The target is a four helix bundle protein from Prevotella koreensis: MDIFSYRNLRVYQGALLLVTSIYNVVKCFPIEERYALSDQLRRAIVSVPSNLAEGLSRYSRKEQLHFMELSYGSLMEVMCQIEISKSLGYINEELFYSIESDIIVIAKQLSGLRKSLQASLNKKE

The starting nanobody, numbered sequentially along its chain: QVQLVESGGGLVQAEGSLRLSCLVSGDISDDYVQGWYRQAPGKQREFVARIDDDDDTAYADSVRGRFTISKDNSKKTLYLQMGSLQPEDTAVYYCRLTGGGFYWGQGTQVTVSS

Predicted structure:
Amino acid sequence: MDIFSYRNLRVYQGALLLVTSIYNVVKCFPIEERYALSDQLRRAIVSVPSNLAEGLSRYSRKEQLHFMELSYGSLMEVMCQIEISKSLGYINEELFYSIESDIIVIAKQLSGLRKSLQASLNKKE
Amino acid sequence: QVQLVESGGGLVQAEGSLRLSCLVSGDISDDYVQGWYRQAPGKQREFVARIDDDDDTAYADSVRGRFTISKDNSKKTLYLQMGSLQPEDTAVYYCRLTGGGFYWGQGTQVTVSS
Repeated sequence: MDIFSYRNLRVYQGALLLVTSIYNVVKCFPIEERYALSDQLRRAIVSVPSNLAEGLSRYSRKEQLHFMELSYGSLMEVMCQIEISKSLGYINEELFYSIESDIIVIAKQLSGLRKSLQASLNKKE
Repeated sequence: QVQLVESGGGLVQAEGSLRLSCLVSGDISDDYVQGWYRQAPGKQREFVARIDDDDDTAYADSVRGRFTISKDNSKKTLYLQMGSLQPEDTAVYYCRLTGGGFYWGQGTQVTVSS
């Protein structure tokens, strides 16, 4: 049994890459955002892989699904905050669409995982 | 590993057309986004268009209505059909893929003369 099975998930690996991207992006934000938008973005993006790892460590499919939903919610929070960042002029269009593309892939992978876990729950009689 | 190779660039007169291709090789995930970006001399790289595995698209305002992104999954090829080309479209065009990693091609030059 692999104690760290979440490491093998493409969605987890992609989420870690996105963490790095977001951290690099927020370094360029104005200093007045340090404890505002920058802090919110860092917390939201870190929560994406964190909830994946925690969910996959759970025995119960129900708990696993709950944490996948928390991870998905954190990813949507990141997307919202990236839209805010673009609107405020902190990121340009090239960077925005680059990040959006990464989020789209991760969101689809999380949705697939959620569906798989839900199907596993529905088969129990 | 995933490799991206662009082709189809060249010199074209204003109001002309070109079709760029990006051949994808290697193993990619079932969920992906492919895109075109461009960089003119002395300018920052900019977004042109993207398409995901469900064929949802987005375009930069500067190219909407003139450029069409598409893909052929059987050929593992991404396309950018560029119409009504203007000198401002002169740039190196890059193909980007996200799906099992982040990948960029080496670019293909498009030059639009007046």

None of these binders has been made or tested, and all structures and binding effects are computed predictions.

## Trial 1: positions 50 and 101

What happens with R to W at position 50 in CDR2 and G to L at 101 in CDR3? The design ranks far lower, so the start remains the parent sequence. L101 gains packing against the target's L17. W50 meets the target's Y97 and I104, but swaps arginine's salt bridge to target E100 for a hydrogen bond, possibly a costly trade.

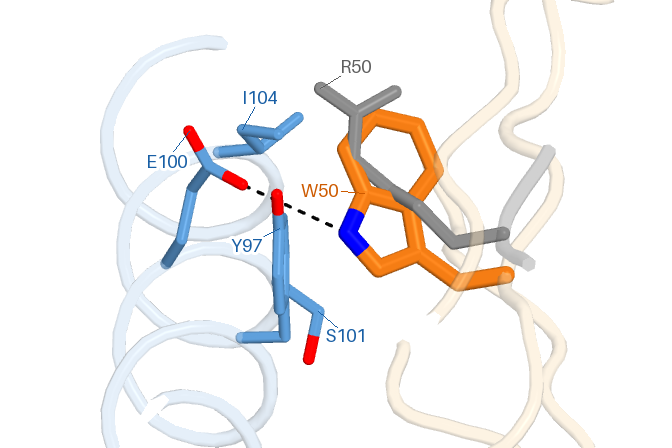
R to W at 50 near target Y97, E100 and I104, with the old side chain gray, the new orange and the target blue. Here and below, any dashes link polar atoms that lie close in one sampled model; the text goes by what most predictions agree on, which may be fewer bonds.

## Trial 2: positions 29 and 99

How about S to G at position 29 in CDR1 and G to A at 99 in CDR3? The predicted effect is positive, and both edits enter the parent sequence. The contacts don't explain why: position 29 largely withdraws from target R10, and 99 loses its faint touch on target V105.

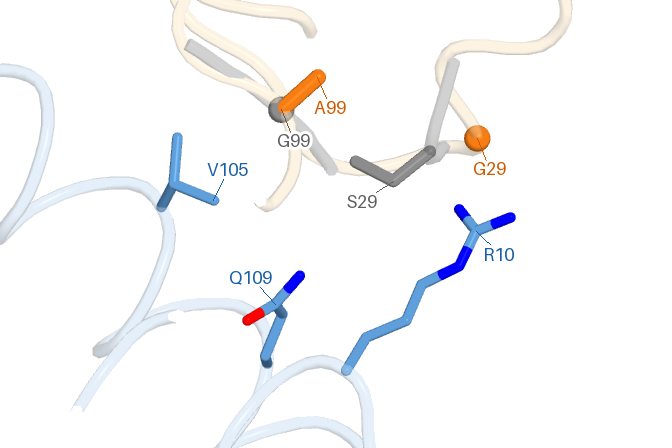
S to G at 29 and G to A at 99, with target R10, V105 and Q109.

## Trial 3: position 98

Does T to S at position 98 in CDR3 matter? It is expected to enhance affinity and is carried forward. Removing the methyl group loses contact with target V105 but preserves packing on target S101 and the hydrogen bond to target D102. The smaller side chain may seat its hydroxyl more easily.

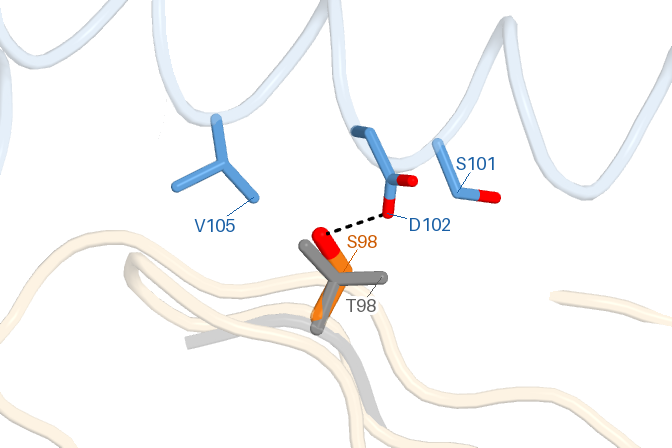
T to S at 98, with target S101, D102 and V105.

## Trial 4: positions 33 and 50

What follows from V to N at position 33 in CDR1 and R to D at 50? The design ranks far lower, and no reliable bound structure emerges. Valine had rested against the target's S101, I104 and V105. A polar replacement there, or an acid facing target E100, could be responsible.

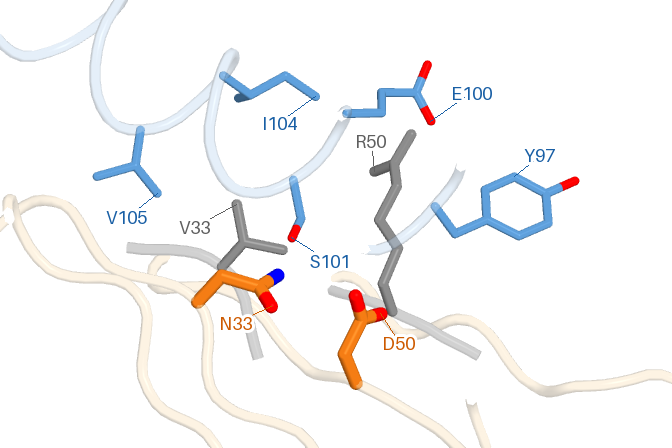
V to N at 33 and R to D at 50, with target E100, I104 and V105.

## Trial 5: positions 58 and 100

What do A to L at position 58 in CDR2 and G to D at 100 in CDR3 do? They are predicted to strengthen binding, and both join the parent sequence. Leucine packs against target Y97, which alanine only grazed. Aspartate settles against the positively charged target R10, though without a salt bridge. Either could help, as could a new backbone hydrogen bond from binder F47 to target E93.

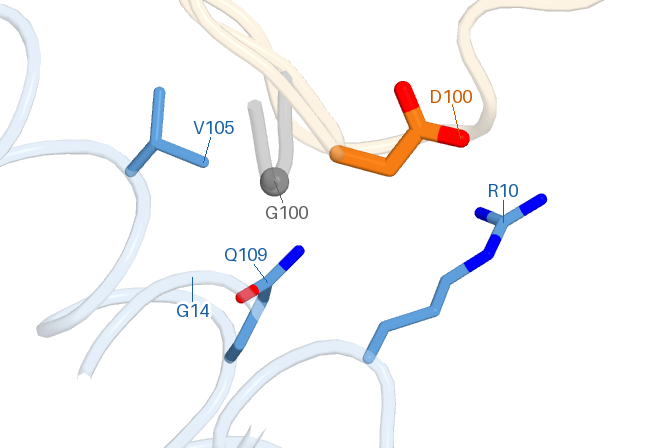
G to D at 100, with target R10, G14, V105 and Q109.

## Trial 6: positions 33 and 53

How does the binder fare with V to A at position 33 and D to E at 53 in CDR2? It ranks lower, and the parent sequence stands. E53 keeps the salt bridge to target K108, while A33 loses target I104 and only brushes S101 and V105. The lost nonpolar packing seems the likelier cause.

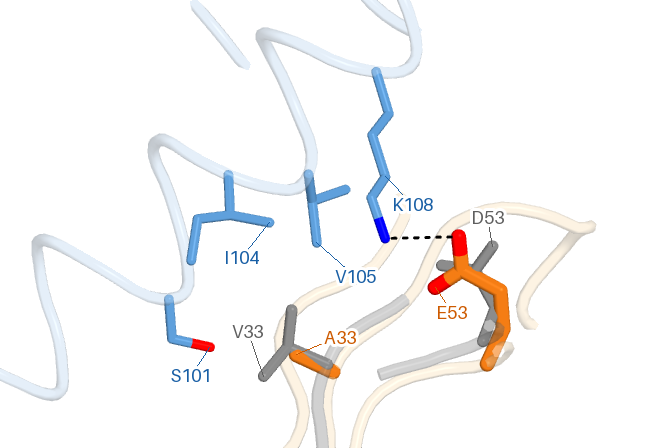
V to A at 33 and D to E at 53, with target I104, V105 and K108.

## Trial 7: position 54

What about D to N at position 54 in CDR2? Predicted binding is essentially unchanged, and the edit is not kept. The neutral amide gives up a salt bridge to target K108, but the binder's D52 and D53 also pair with that lysine and probably suffice.

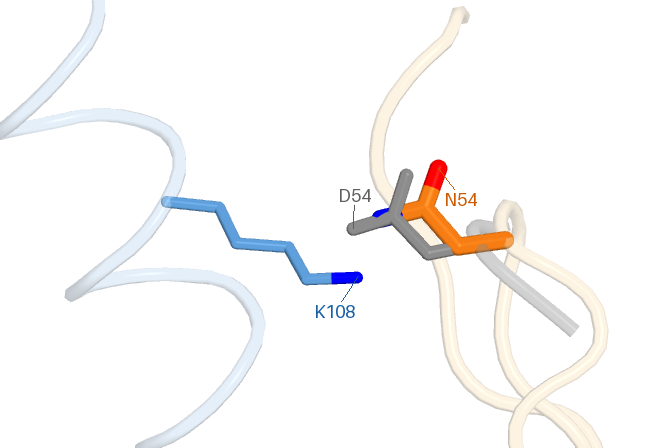
D to N at 54, with target K108.

## Trial 8: position 33

What comes of V to Y at position 33? It is expected to reduce affinity sharply. Tyrosine still meets target S101 and I104 but loses V105, and binder D31 slips off target Q109. This edit comes alone, so it implicates position 33 directly: the ring probably fits the helix surface less well than compact valine.

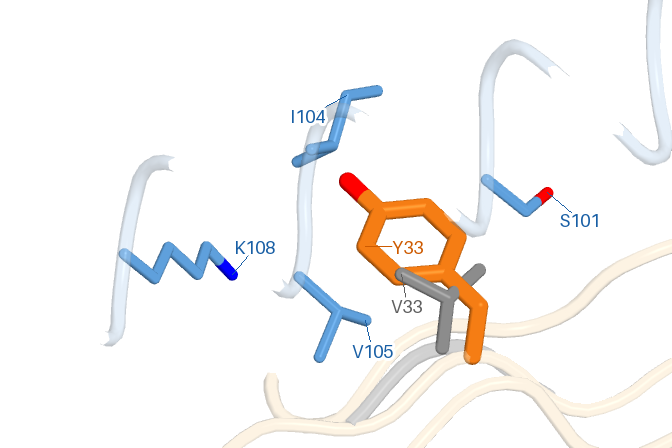
V to Y at 33, with target S101, I104 and V105.

## Trial 9: positions 98 and 102

What if CDR3 takes S to T at position 98 and F to Y at 102? The ranking holds about level, and neither edit is adopted. T98 regains target V105. Y102 stays against target L17 and D102, exchanging packing on L18 for a hydrogen bond to its backbone. Serine's earlier advantage may be offset here, or may depend on its surroundings.

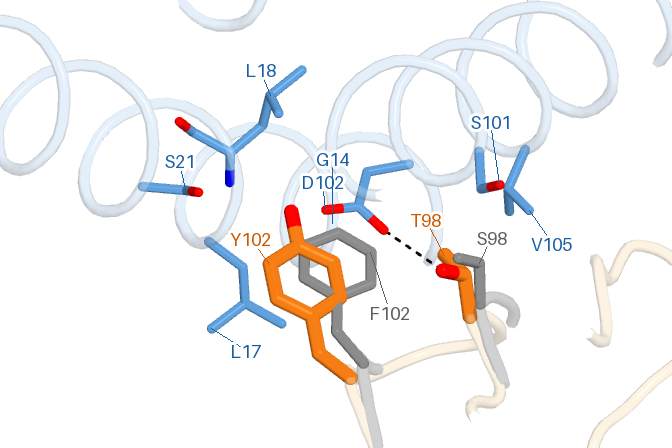
S to T at 98 and F to Y at 102, with target L17, L18, D102 and V105.

## Trial 10: position 102

Does F to M at position 102 change anything? The predicted effect is neutral, leaving the parent sequence in place. Methionine covers the same target residues, L17, L18 and D102, so an aromatic ring appears unnecessary.

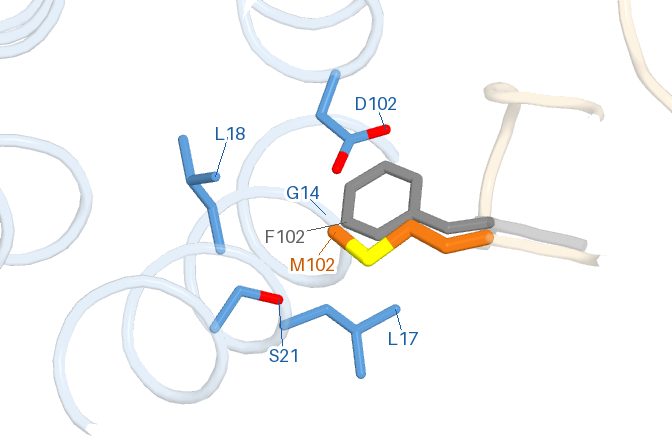
F to M at 102, with target L17, L18 and D102.

## Trial 11: positions 96 and 102

And R to T at position 96 in CDR3, with F to I at 102? The pair is predicted to weaken binding greatly. Arginine made a salt bridge to target D102 and a hydrogen bond to the backbone of target S98, whereas threonine makes no lasting contact. Isoleucine leaves the target's L17 and L18 for its S98. Both losses may contribute.

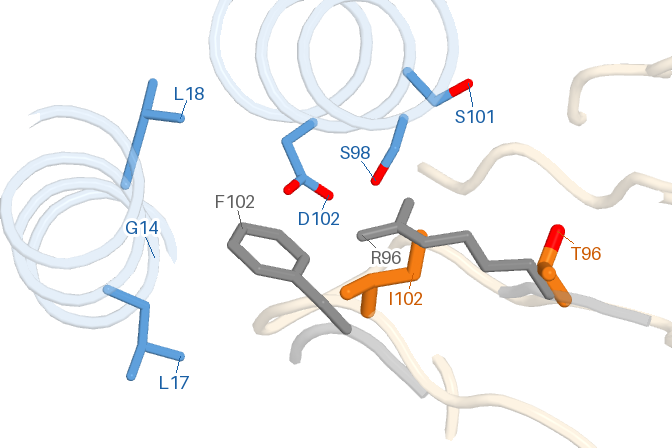
R to T at 96 and F to I at 102, with target L17, S98 and D102.

## Trial 12: positions 32 and 52

Where do Y to F at position 32 in CDR1 and D to K at 52 in CDR2 lead? The predicted effect is strongly negative. Position 32 only skims target V105 either way. K52 loses the salt bridge to target K108 and lies against I104 instead, so placing a positive charge near that lysine is the main suspect.

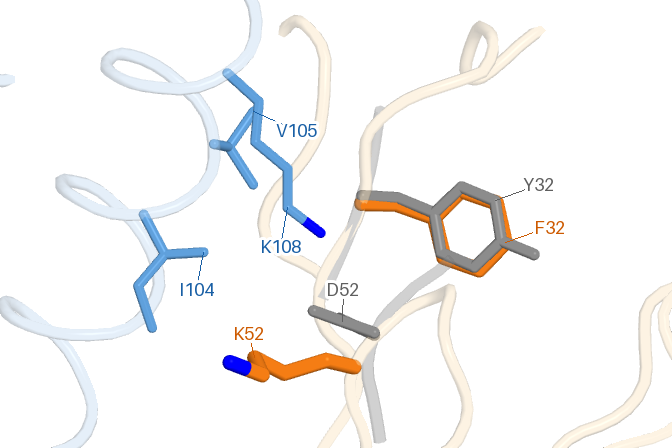
Y to F at 32 and D to K at 52, with target I104, V105 and K108.

## Trial 13: positions 32 and 98

What about Y to F at position 32 together with S to Y at 98? This design ranks far lower. The binder's Y98 hydrogen-bonds to target S98 in place of D102, and framework residue Y37 loses its hold on that same target serine. The bulky ring may be crowding its neighbors.

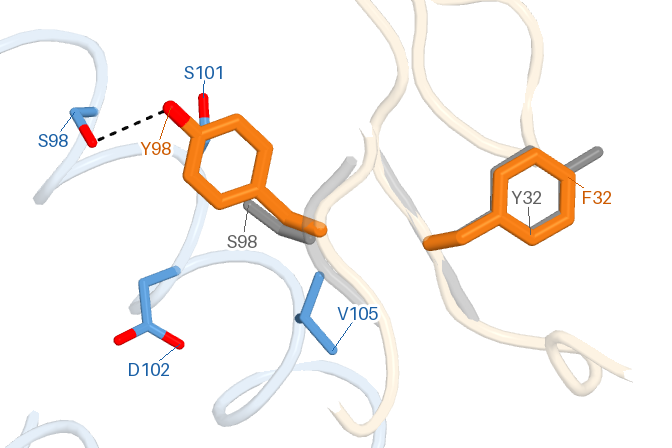
Y to F at 32 and S to Y at 98, with target S98, S101 and D102.

## Trial 14: positions 29 and 50

How do G to N at position 29 and R to T at 50 compare with the parent sequence? They are expected to reduce affinity. N29 restores packing on target R10, but short, neutral T50 loses the salt bridge to target E100. Every replacement of R50 has accompanied a drop, though always alongside another edit.

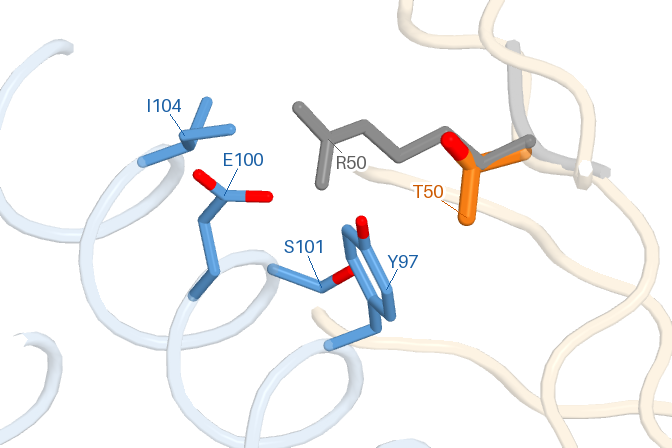
R to T at 50, with target Y97, E100 and S101.

## Trial 15: positions 58 and 98

What results from L to G at position 58 and S to T at 98? The ranking falls steeply. T98 keeps its hydrogen bond to target D102, while glycine abandons target Y97. Since T98 was tolerated in trial 9, losing leucine probably matters more, through lost packing or a floppier backbone.

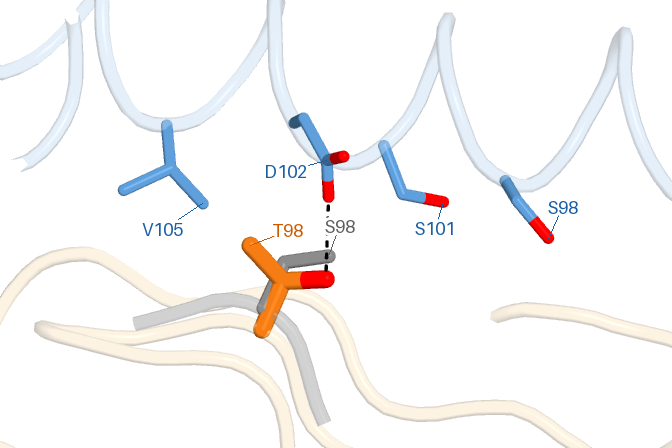
S to T at 98, with target S101, D102 and V105.

## Trial 16: position 102

What does F to R at position 102 bring? Expected affinity stays about the same, and phenylalanine is retained. Arginine keeps contact with target L17, loses L18 and adds a salt bridge to target D102, changes that may cancel out.

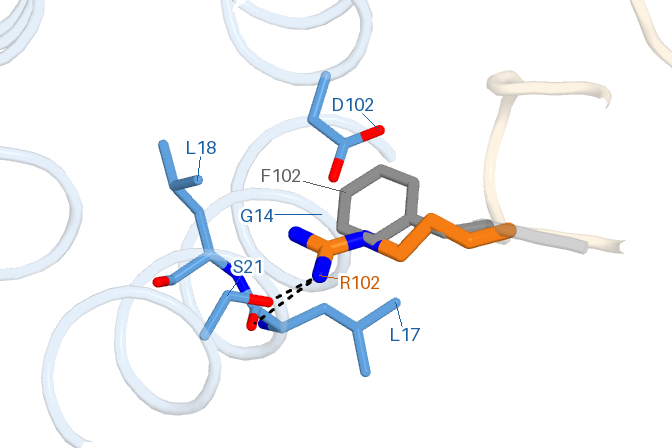
F to R at 102, with target L17, L18 and D102.

## Trial 17: positions 33 and 98

How about V to L at position 33 and S to V at 98? Binding is predicted to weaken considerably, and both edits are dropped. Leucine loses target V105, as tyrosine did. V98 touches that residue but has no hydroxyl to offer target D102. Either change could account for the decline.

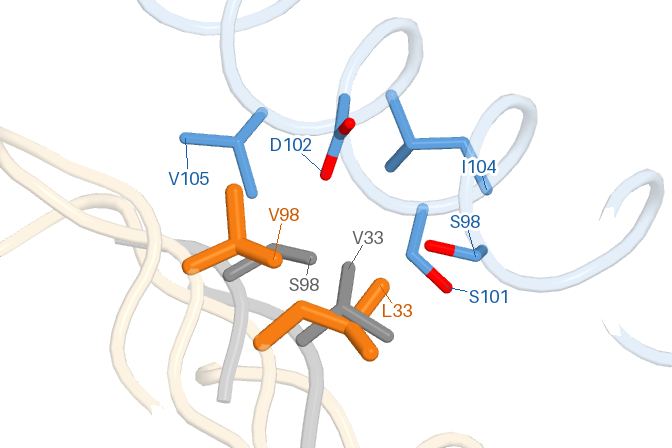
V to L at 33 and S to V at 98, with target D102, I104 and V105.

## What this target wants

The best design comes from trial 5 and ranks far higher than the start, with a confidently predicted interface. It carries G29, L58, S98, A99 and D100: QVQLVESGGGLVQAEGSLRLSCLVSGDIGDDYVQGWYRQAPGKQREFVARIDDDDDTLYADSVRGRFTISKDNSKKTLYLQMGSLQPEDTAVYYCRLSADGFYWGQGTQVTVSS

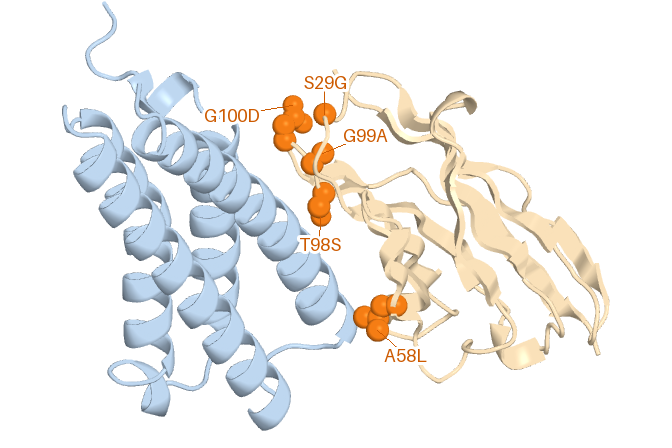
The final complex, with the target pale blue, the binder pale orange and the changed side chains as orange spheres.

The predictions favor a close fit along the target helix running from E93 to Q109. The binder does best with compact valine at 33 against target S101, I104 and V105, a small hydroxyl side chain at 98 for target D102, and leucine at 58 on target Y97. Framework residues Y37, R45 and F47, never varied here, hold the E93 to S98 stretch of the target.

The favored designs also match charges: binder R50 to target E100, binder R96 to target D102, and the CDR2 acids to target K108, although D54 appears dispensable. Binder position 102 accepts F, Y, M or R, all long enough to reach target L17.

Much of this is inferred from paired edits, but the predictions argue against replacing V33, putting a bulky or purely nonpolar residue at 98, removing the arginines at 50 or 96, reversing the charge at 52, or shrinking 58 to glycine.